# Mutating a minibinder against a Vulcanisaeta methionyl-tRNA synthetase domain protein

The target is a methionyl-tRNA synthetase anticodon-binding domain-containing protein from an unclassified Vulcanisaeta.

Target sequence: MLNDVIGNFIHRVLTFIATRFNGVVPGGDLKDVDIRYRDEALAHFKNAEDHYEKIELRDALLETVETARVGNKYLNERQPWELIKTNKDEAGTVITNALHIVKASSIALWPIIPRSMEELWAMAGFGNLRWSDAYEPPRPGTKVINVRPLFKKISYEEFKSMLKKLEEIRNEKDKGKYPWEQVWLPK

Starting minibinder: DDAIFQFVISAKENDFPGMDEEMKKDIKKFIKIVLEEMDDSGDDSKEVKFQRKILEKLLEDLDDQ

Predicted complex (target, then binder):
Amino acid sequence: MLNDVIGNFIHRVLTFIATRFNGVVPGGDLKDVDIRYRDEALAHFKNAEDHYEKIELRDALLETVETARVGNKYLNERQPWELIKTNKDEAGTVITNALHIVKASSIALWPIIPRSMEELWAMAGFGNLRWSDAYEPPRPGTKVINVRPLFKKISYEEFKSMLKKLEEIRNEKDKGKYPWEQVWLPK
Amino acid sequence: DDAIFQFVISAKENDFPGMDEEMKKDIKKFIKIVLEEMDDSGDDSKEVKFQRKILEKLLEDLDDQ
């Protein structure tokens, strides 16, 4: 569910920018309909935040998914793939606004899958994001690069191997023998 | 990395009752290590606090089985 809804939304937006705008975020001025969708998505983002604060983690995740669902509904209504045929500037406005919703969704999802979201931020040109950056639209001219699938499951055997490596790093850190920066771990 | 987080989340979504005791033990160990690293970092950002809440809740859920 999480990978299906959010992954699909992210893929649709990034691929469209990469293929139809040469990977350059086009920008543009929002119409009333665009503002309504953006505000609806951000309301779900705020709801997710409130749920995280109350340790209502299921509801926080559901609101995060709803942020992306609004994004998918927005794309279906505005149809930038059709719009681009007659009005490239307006299609650019729509896809930039959708990218804003991608950004907000990714921030709400970071506490669960931080490395995947940081990888997304690098692909989308967002840089390192803080929670409040969800309310800041993407900057026109930003480059979208290396669009690829972000979600990958691992086997229990792979997990055990990684866990064993993590324990070894912990033990050596406690002994002061190896610098932690030689091991690639998420902060 | 995220692969480890995704495995833990996936295990929760697939329902912990089907998980053997060794797998639960390994997942608990992973969560405790991550929580210690977060304490050592001193990062008080909102997003890290939310991540802590998630990991602590998962650990409670594993103990309730």

The structures and the changes in binding described here are all computed predictions, not measurements.

## D1N/I4M

The first variant changes the binder's N-terminal end. D1 only grazes the target's R115, while I4, in the first helix, rests against the target's F159 and M162.

Predicted affinity is higher, and this becomes the working design. M4 keeps both contacts and also reaches the target's L163 and L166, whereas N1 just brushes M162. A longer, flexible side chain plausibly covers more of this hydrophobic patch, though the two mutations are not tested separately.

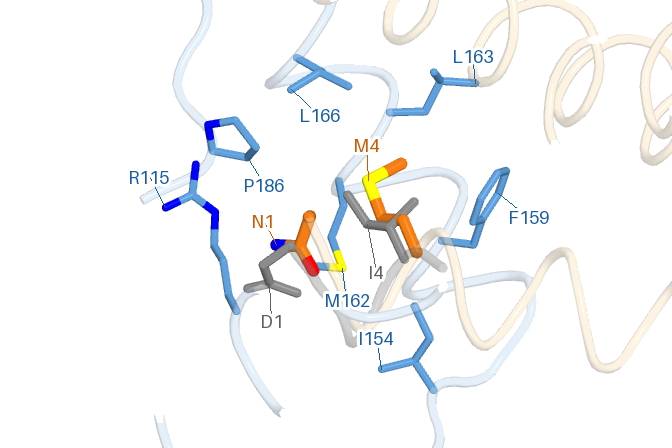
D1N/I4M near the target's R115, F159, M162, L163 and L166, with old side chains in gray, new ones in orange and target residues in blue. Each close-up shows one of several predicted models, with close polar atoms joined by dashes; a bond that most other predictions lack is treated as absent in the text.

## I54E

In the binder's third helix, I54 sits against the target's Y52, L57 and I112. This variant replaces it with glutamate.

It is expected to be a much weaker binder and is discarded. The complex can no longer be modelled with confidence. A likely reason is that a carboxylate among nonpolar side chains gives up water without finding a compensating charge.

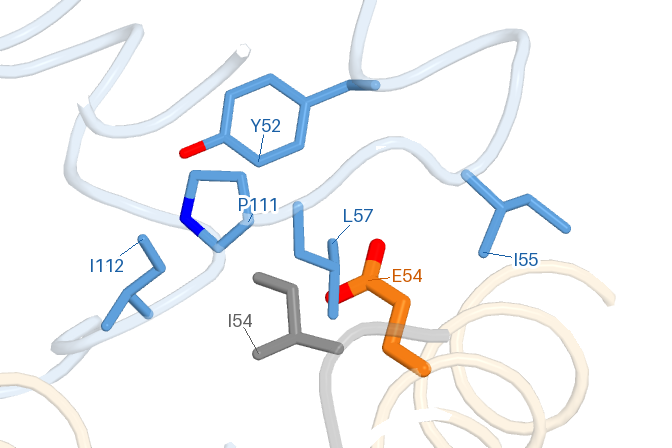
I54E with the target's Y52, L57, P111 and I112.

## E13K/M23E

The binder's E13, in the first helix, lies at the fringe of the target's M1, L2 and L61. M23, in the second helix, leans on the target's Y156.

The pair scores below the working design in predicted binding, so it is set aside. K13 retains only a glancing contact with M1, and E23 still lies against Y156. These small shifts do not explain the drop or show which mutation is responsible.

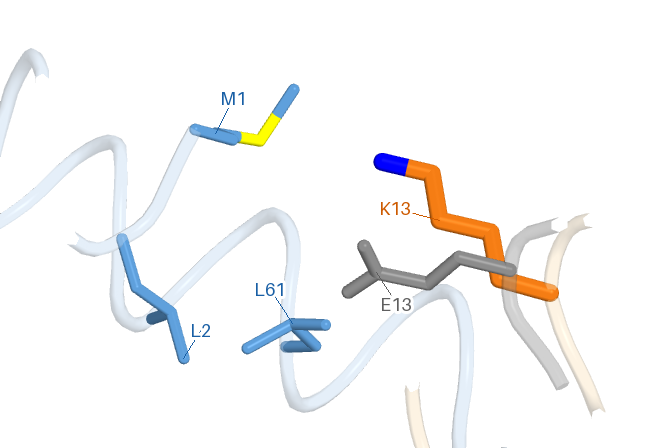
E13K beside the target's M1, L2 and L61.

## D2H/E22W/V48M

This variant changes one residue in each binder helix. D2 contacts the target's I113 and R115, and hydrogen bonds to S116 and to the backbone of R115 and S116. E22 forms a salt bridge with the target's K160, and V48 touches its W110.

Predicted affinity is lower, and none of the three is kept. H2 still hydrogen bonds to S116 but loses the backbone bonds. W22 gives up the salt bridge, making a backbone hydrogen bond to the target's Y156, and M48 has no lasting contact. Aspartate is well suited to accepting bonds from backbone amides, so its loss may matter, but any of the mutations could contribute.

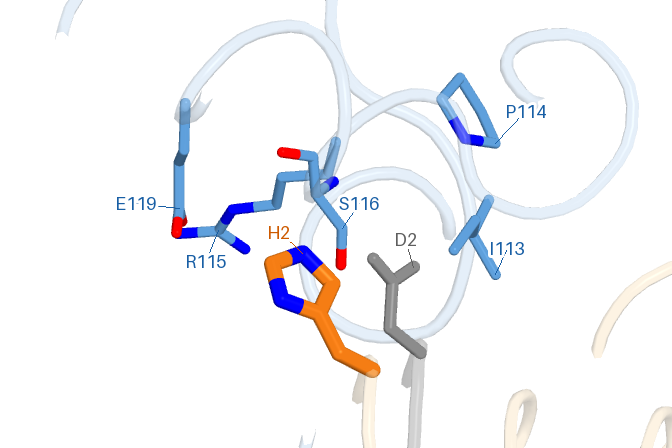
D2H next to the target's I113, P114, R115 and S116.

## F50K

F50, in the binder's third helix, spreads across the target's E49, Y52, E53, P111 and W131. Here it becomes lysine.

Predicted binding is about the same, and the working design keeps its phenylalanine. K50 only skims E53 and W131, so the ring's broad contact appears dispensable. Perhaps the nearby glutamates make a positive charge acceptable, although no salt bridge appears.

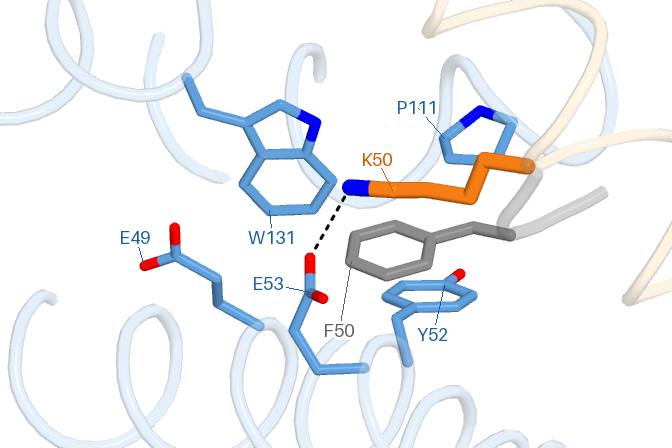
F50K among the target's E49, Y52, E53, P111 and W131.

## E37Q

The binder's E37, in the second helix, forms a salt bridge with the target's K173. Glutamine has a similar shape without the charge.

The variant scores level with the working design in the prediction and is not adopted. Q37 lies against the target's W180 instead. Either that contact offsets the lost salt bridge, or the bridge contributes little, as is common for charge pairs exposed to water.

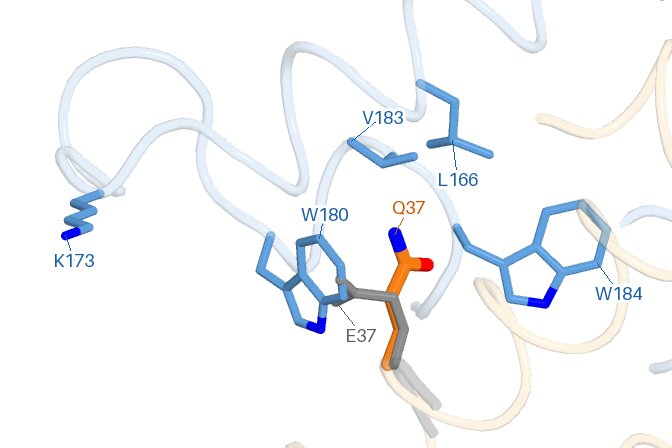
E37Q near the target's K173 and W180.

## N1Q/Q6N/F30H

In the binder, N1 brushes the target's M162, Q6 in the first helix touches I113, and F30 in the second helix presses against F159 and L166.

This combination is expected to be a weaker binder and is dropped. Its placement on the target is too uncertain to read new contacts. F30H is a reasonable suspect because it puts a more polar ring against a hydrophobic surface, but shortening Q6 could also hurt, and no mutation is isolated.

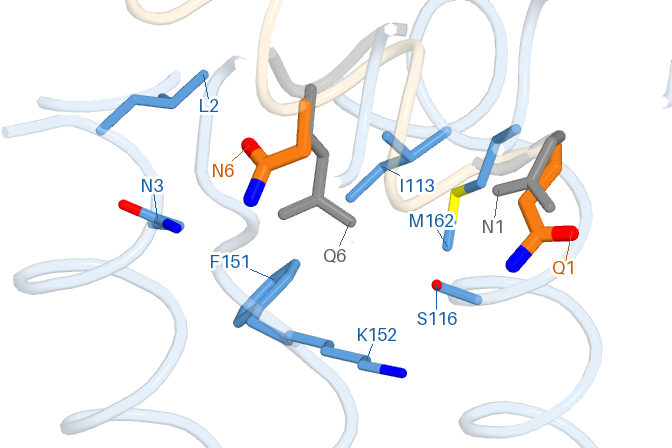
N1Q and Q6N with the target's L2, I113, S116 and M162.

## D2E/F50M/Q51R

The binder's D2 holds its hydrogen bonds to the target's R115 and S116, and F50 covers the surface around Y52 and W131. Its neighbor Q51 touches the target's P111 and hydrogen bonds to that residue's backbone.

Predicted affinity hardly moves, so the working design stays. E2 preserves the hydrogen bonds, and M50 keeps Y52 and W131. R51 adds a bond to the backbone of the target's I112 and a contact with P114. The result is consistent with either acid serving at position 2, though gains and losses could be cancelling.

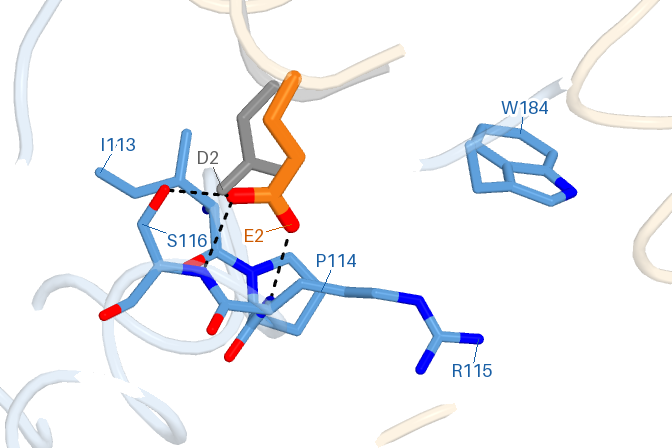
D2E alongside the target's I113, P114, R115 and S116.

## F5V/K29Y

F5, in the binder's first helix, contacts the target's I112. K29, in the second, lies along the target's L163 and E167 and forms a salt bridge with the latter.

The prediction puts this variant below the working design, and it goes no further. V5 still reaches I112, and Y29 still touches L163 and E167, but the salt bridge is gone. That loss may be the cost, or valine's poor fit to helices may be; the pair cannot distinguish them.

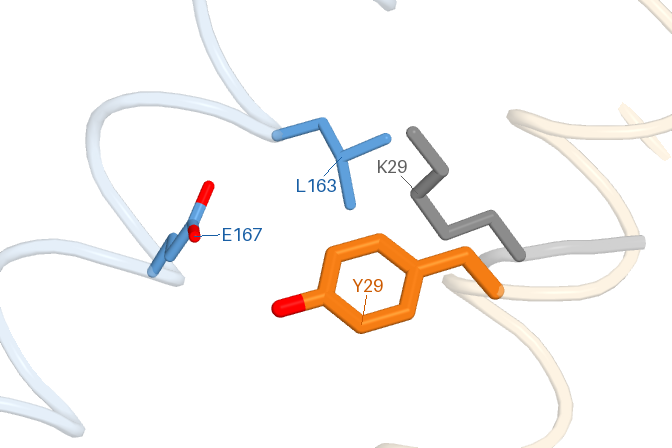
K29Y against the target's L163 and E167.

## E36Q

The binder's E36, in the second helix, forms a salt bridge with the target's R170. This mutation turns its acid into an amide.

No real change in binding is predicted, and E36 stays. Q36 remains against R170 without the charge pairing, which suggests that this salt bridge adds little.

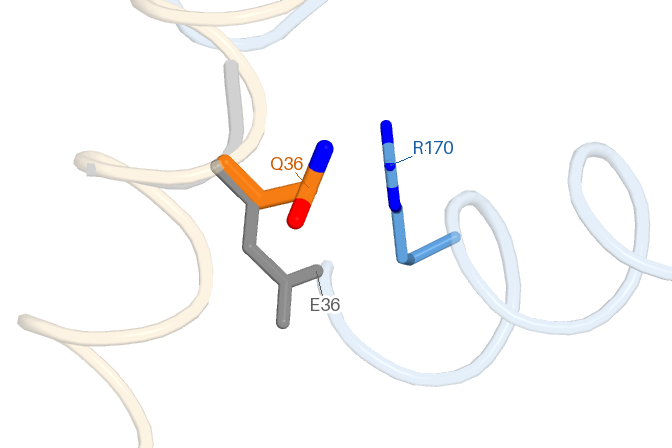
E36Q beside the target's R170.

## D26L

D26, in the binder's second helix, hydrogen bonds to the target's Y156 and nestles against Y156 and L163. Leucine offers a nonpolar side chain with similar branching.

Predicted affinity falls, and the mutation is rejected. No reliable bound arrangement emerges. Leucine cannot make the side-chain hydrogen bond, so a polar partner for Y156 probably matters more here than extra hydrophobic surface.

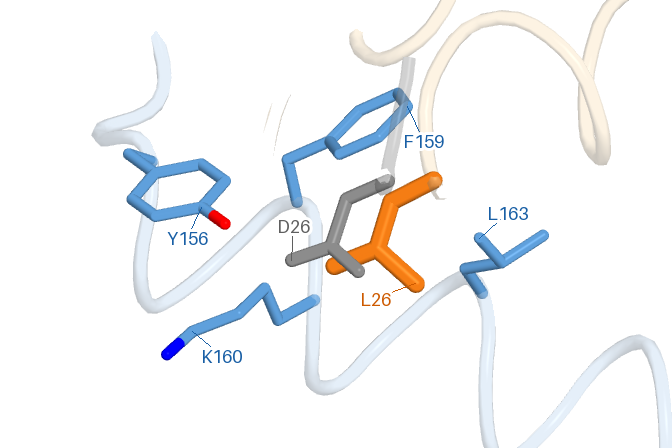
D26L among the target's Y156, F159, K160 and L163.

## L58I

The binder's L58, in the third helix, touches the target's L57. Isoleucine moves the side chain's branch closer to the backbone.

Expected binding is essentially unchanged, and leucine is retained. I58 makes no persistent contact with the target, suggesting that the original contact is peripheral.

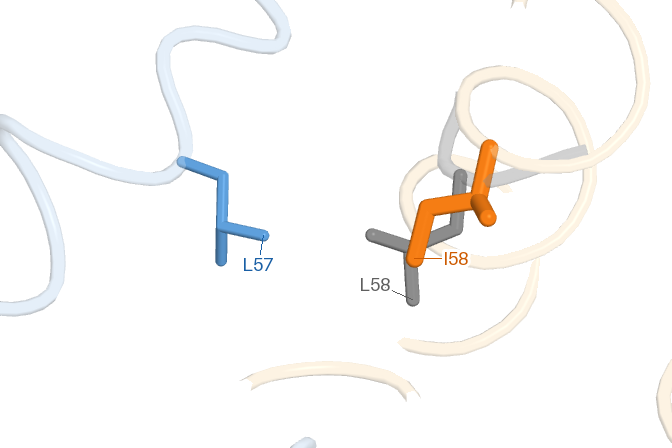
L58I near the target's L57.

## E36A

This variant returns to the binder's E36, the salt-bridge partner of the target's R170, and trims it to alanine.

It is expected to be a stronger binder and becomes the working design. A36 scarcely reaches R170. Nearby, the binder's I33 gains a contact with the target's E167, and the binder's D40 switches its salt bridge from the target's K173 to K177. Since E36Q made no difference, removing the charge is unlikely to be the whole explanation. Alanine's small size and preference for helices may help this stretch settle against the target.

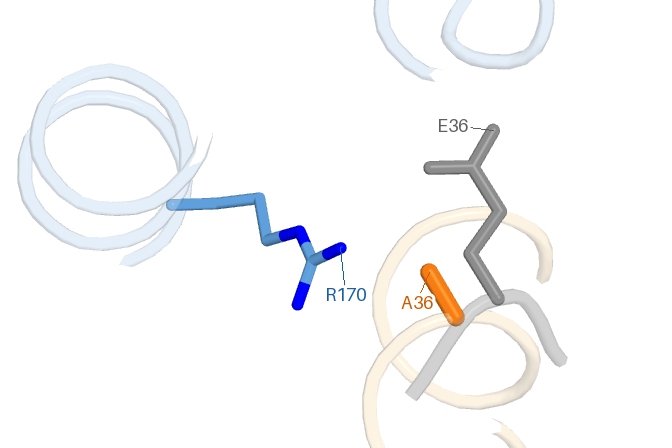
E36A opposite the target's R170.

## K12F

K12, in the binder's first helix, has no consistent contact with the target. The mutation replaces it with an aromatic ring.

The variant scores above the working design in predicted binding and takes its place. F12 lies against the target's L57, R58 and L61, with a backbone hydrogen bond to R58. The binder's Q6 also picks up contacts, while its F5 loosens from the target's I112. The ring probably helps by covering leucine surface that lysine left unused, and lysine may have been a poor neighbor for the positive R58.

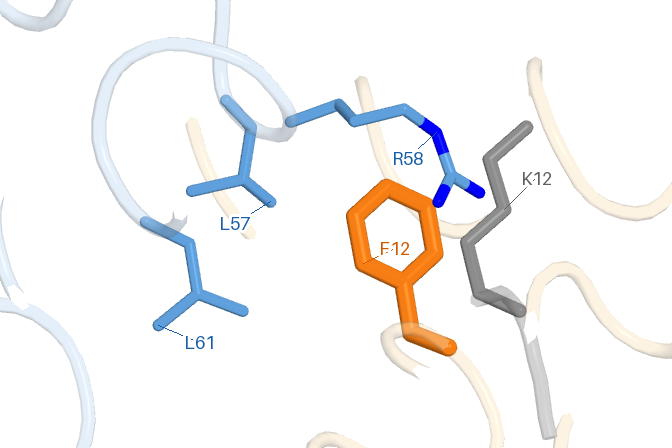
K12F with the target's L57, R58 and L61.

## F5M/Q6M/M23E

The binder's F5 now only grazes the target's I112 and I113. Q6 touches the target's L2 and F151 and hydrogen bonds to S116 and the backbone of K152. M23 rests on the target's Y156, with a backbone hydrogen bond to it.

Predicted affinity rises, and all three mutations are carried forward. M5 settles against I112 and I113, M6 trades the hydrogen bonds for packing against the target's L2, N3 and I113, and E23 stays on Y156. The binder's I9 and E13 also gain contact with L2. Flexible nonpolar side chains may fit this surface better, but no mutation can be credited alone. M23E also appeared in the unfavorable E13K/M23E pair, so its own effect is unresolved.

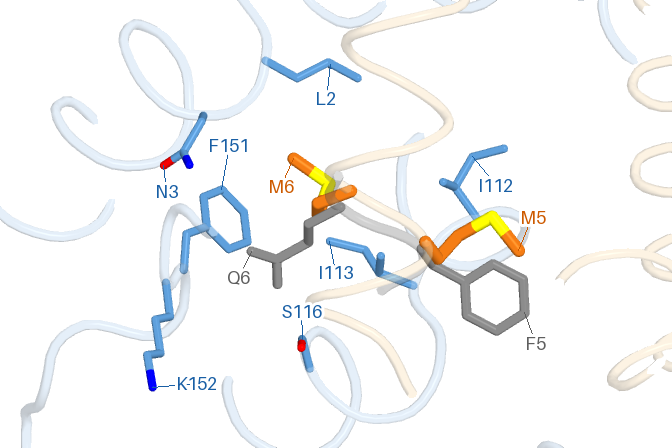
F5M and Q6M with the target's L2, N3, I112, I113 and S116.

## The resulting design

The best design overall carries D1N/I4M/F5M/Q6M/K12F/M23E/E36A. It is expected to be a much stronger binder than the starting sequence, and its interface is modelled with confidence.

Final sequence: NDAMMMFVISAFENDFPGMDEEEKKDIKKFIKIVLAEMDDSGDDSKEVKFQRKILEKLLEDLDDQ

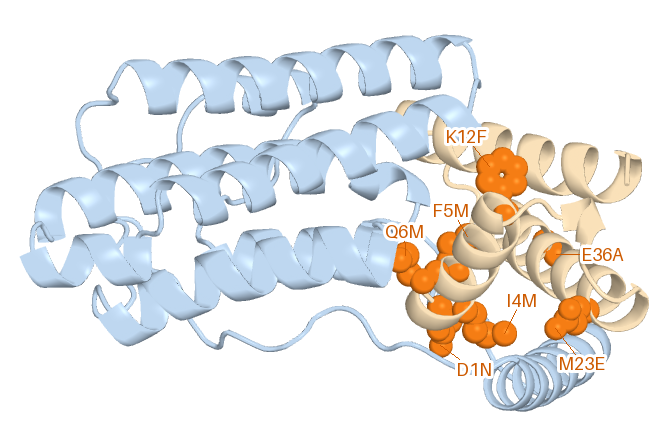
The whole final complex, with the target in pale blue, the binder in pale orange and side chains that differ from the start as orange spheres.

## What this target wants from a binder

The predictions favor nonpolar coverage of two target surfaces. One, around F159, M162, L163 and L166, is met by the binder's M4, F7, I27, F30 and I33. The other, around L2, Y52, L57, L61 and P111 to I113, is met by the binder's M5, M6, I9, F12 and I54. Single mutations support an aromatic residue at binder position 12 and a hydrophobic one at 54. The case for the methionines and F30 rests on combined changes, and the other residues are untested.

Polar groups are favored at particular spots. The binder's D26 pairs with the target's Y156, and, less certainly, an acid at binder position 2 suits the backbone of the target's R115 and S116. The binder's E22 and K29 are worth keeping opposite the target's K160 and E167, though neither was changed alone. Alanine is preferred at binder position 36, while 37, 50 and 58 tolerate the substitutions tried.

The predictions argue most clearly against putting an acid at binder position 54 or a nonpolar residue at 26. They also caution against valuing every contact equally, since a salt bridge to the target's R170 can be given up with no predicted cost.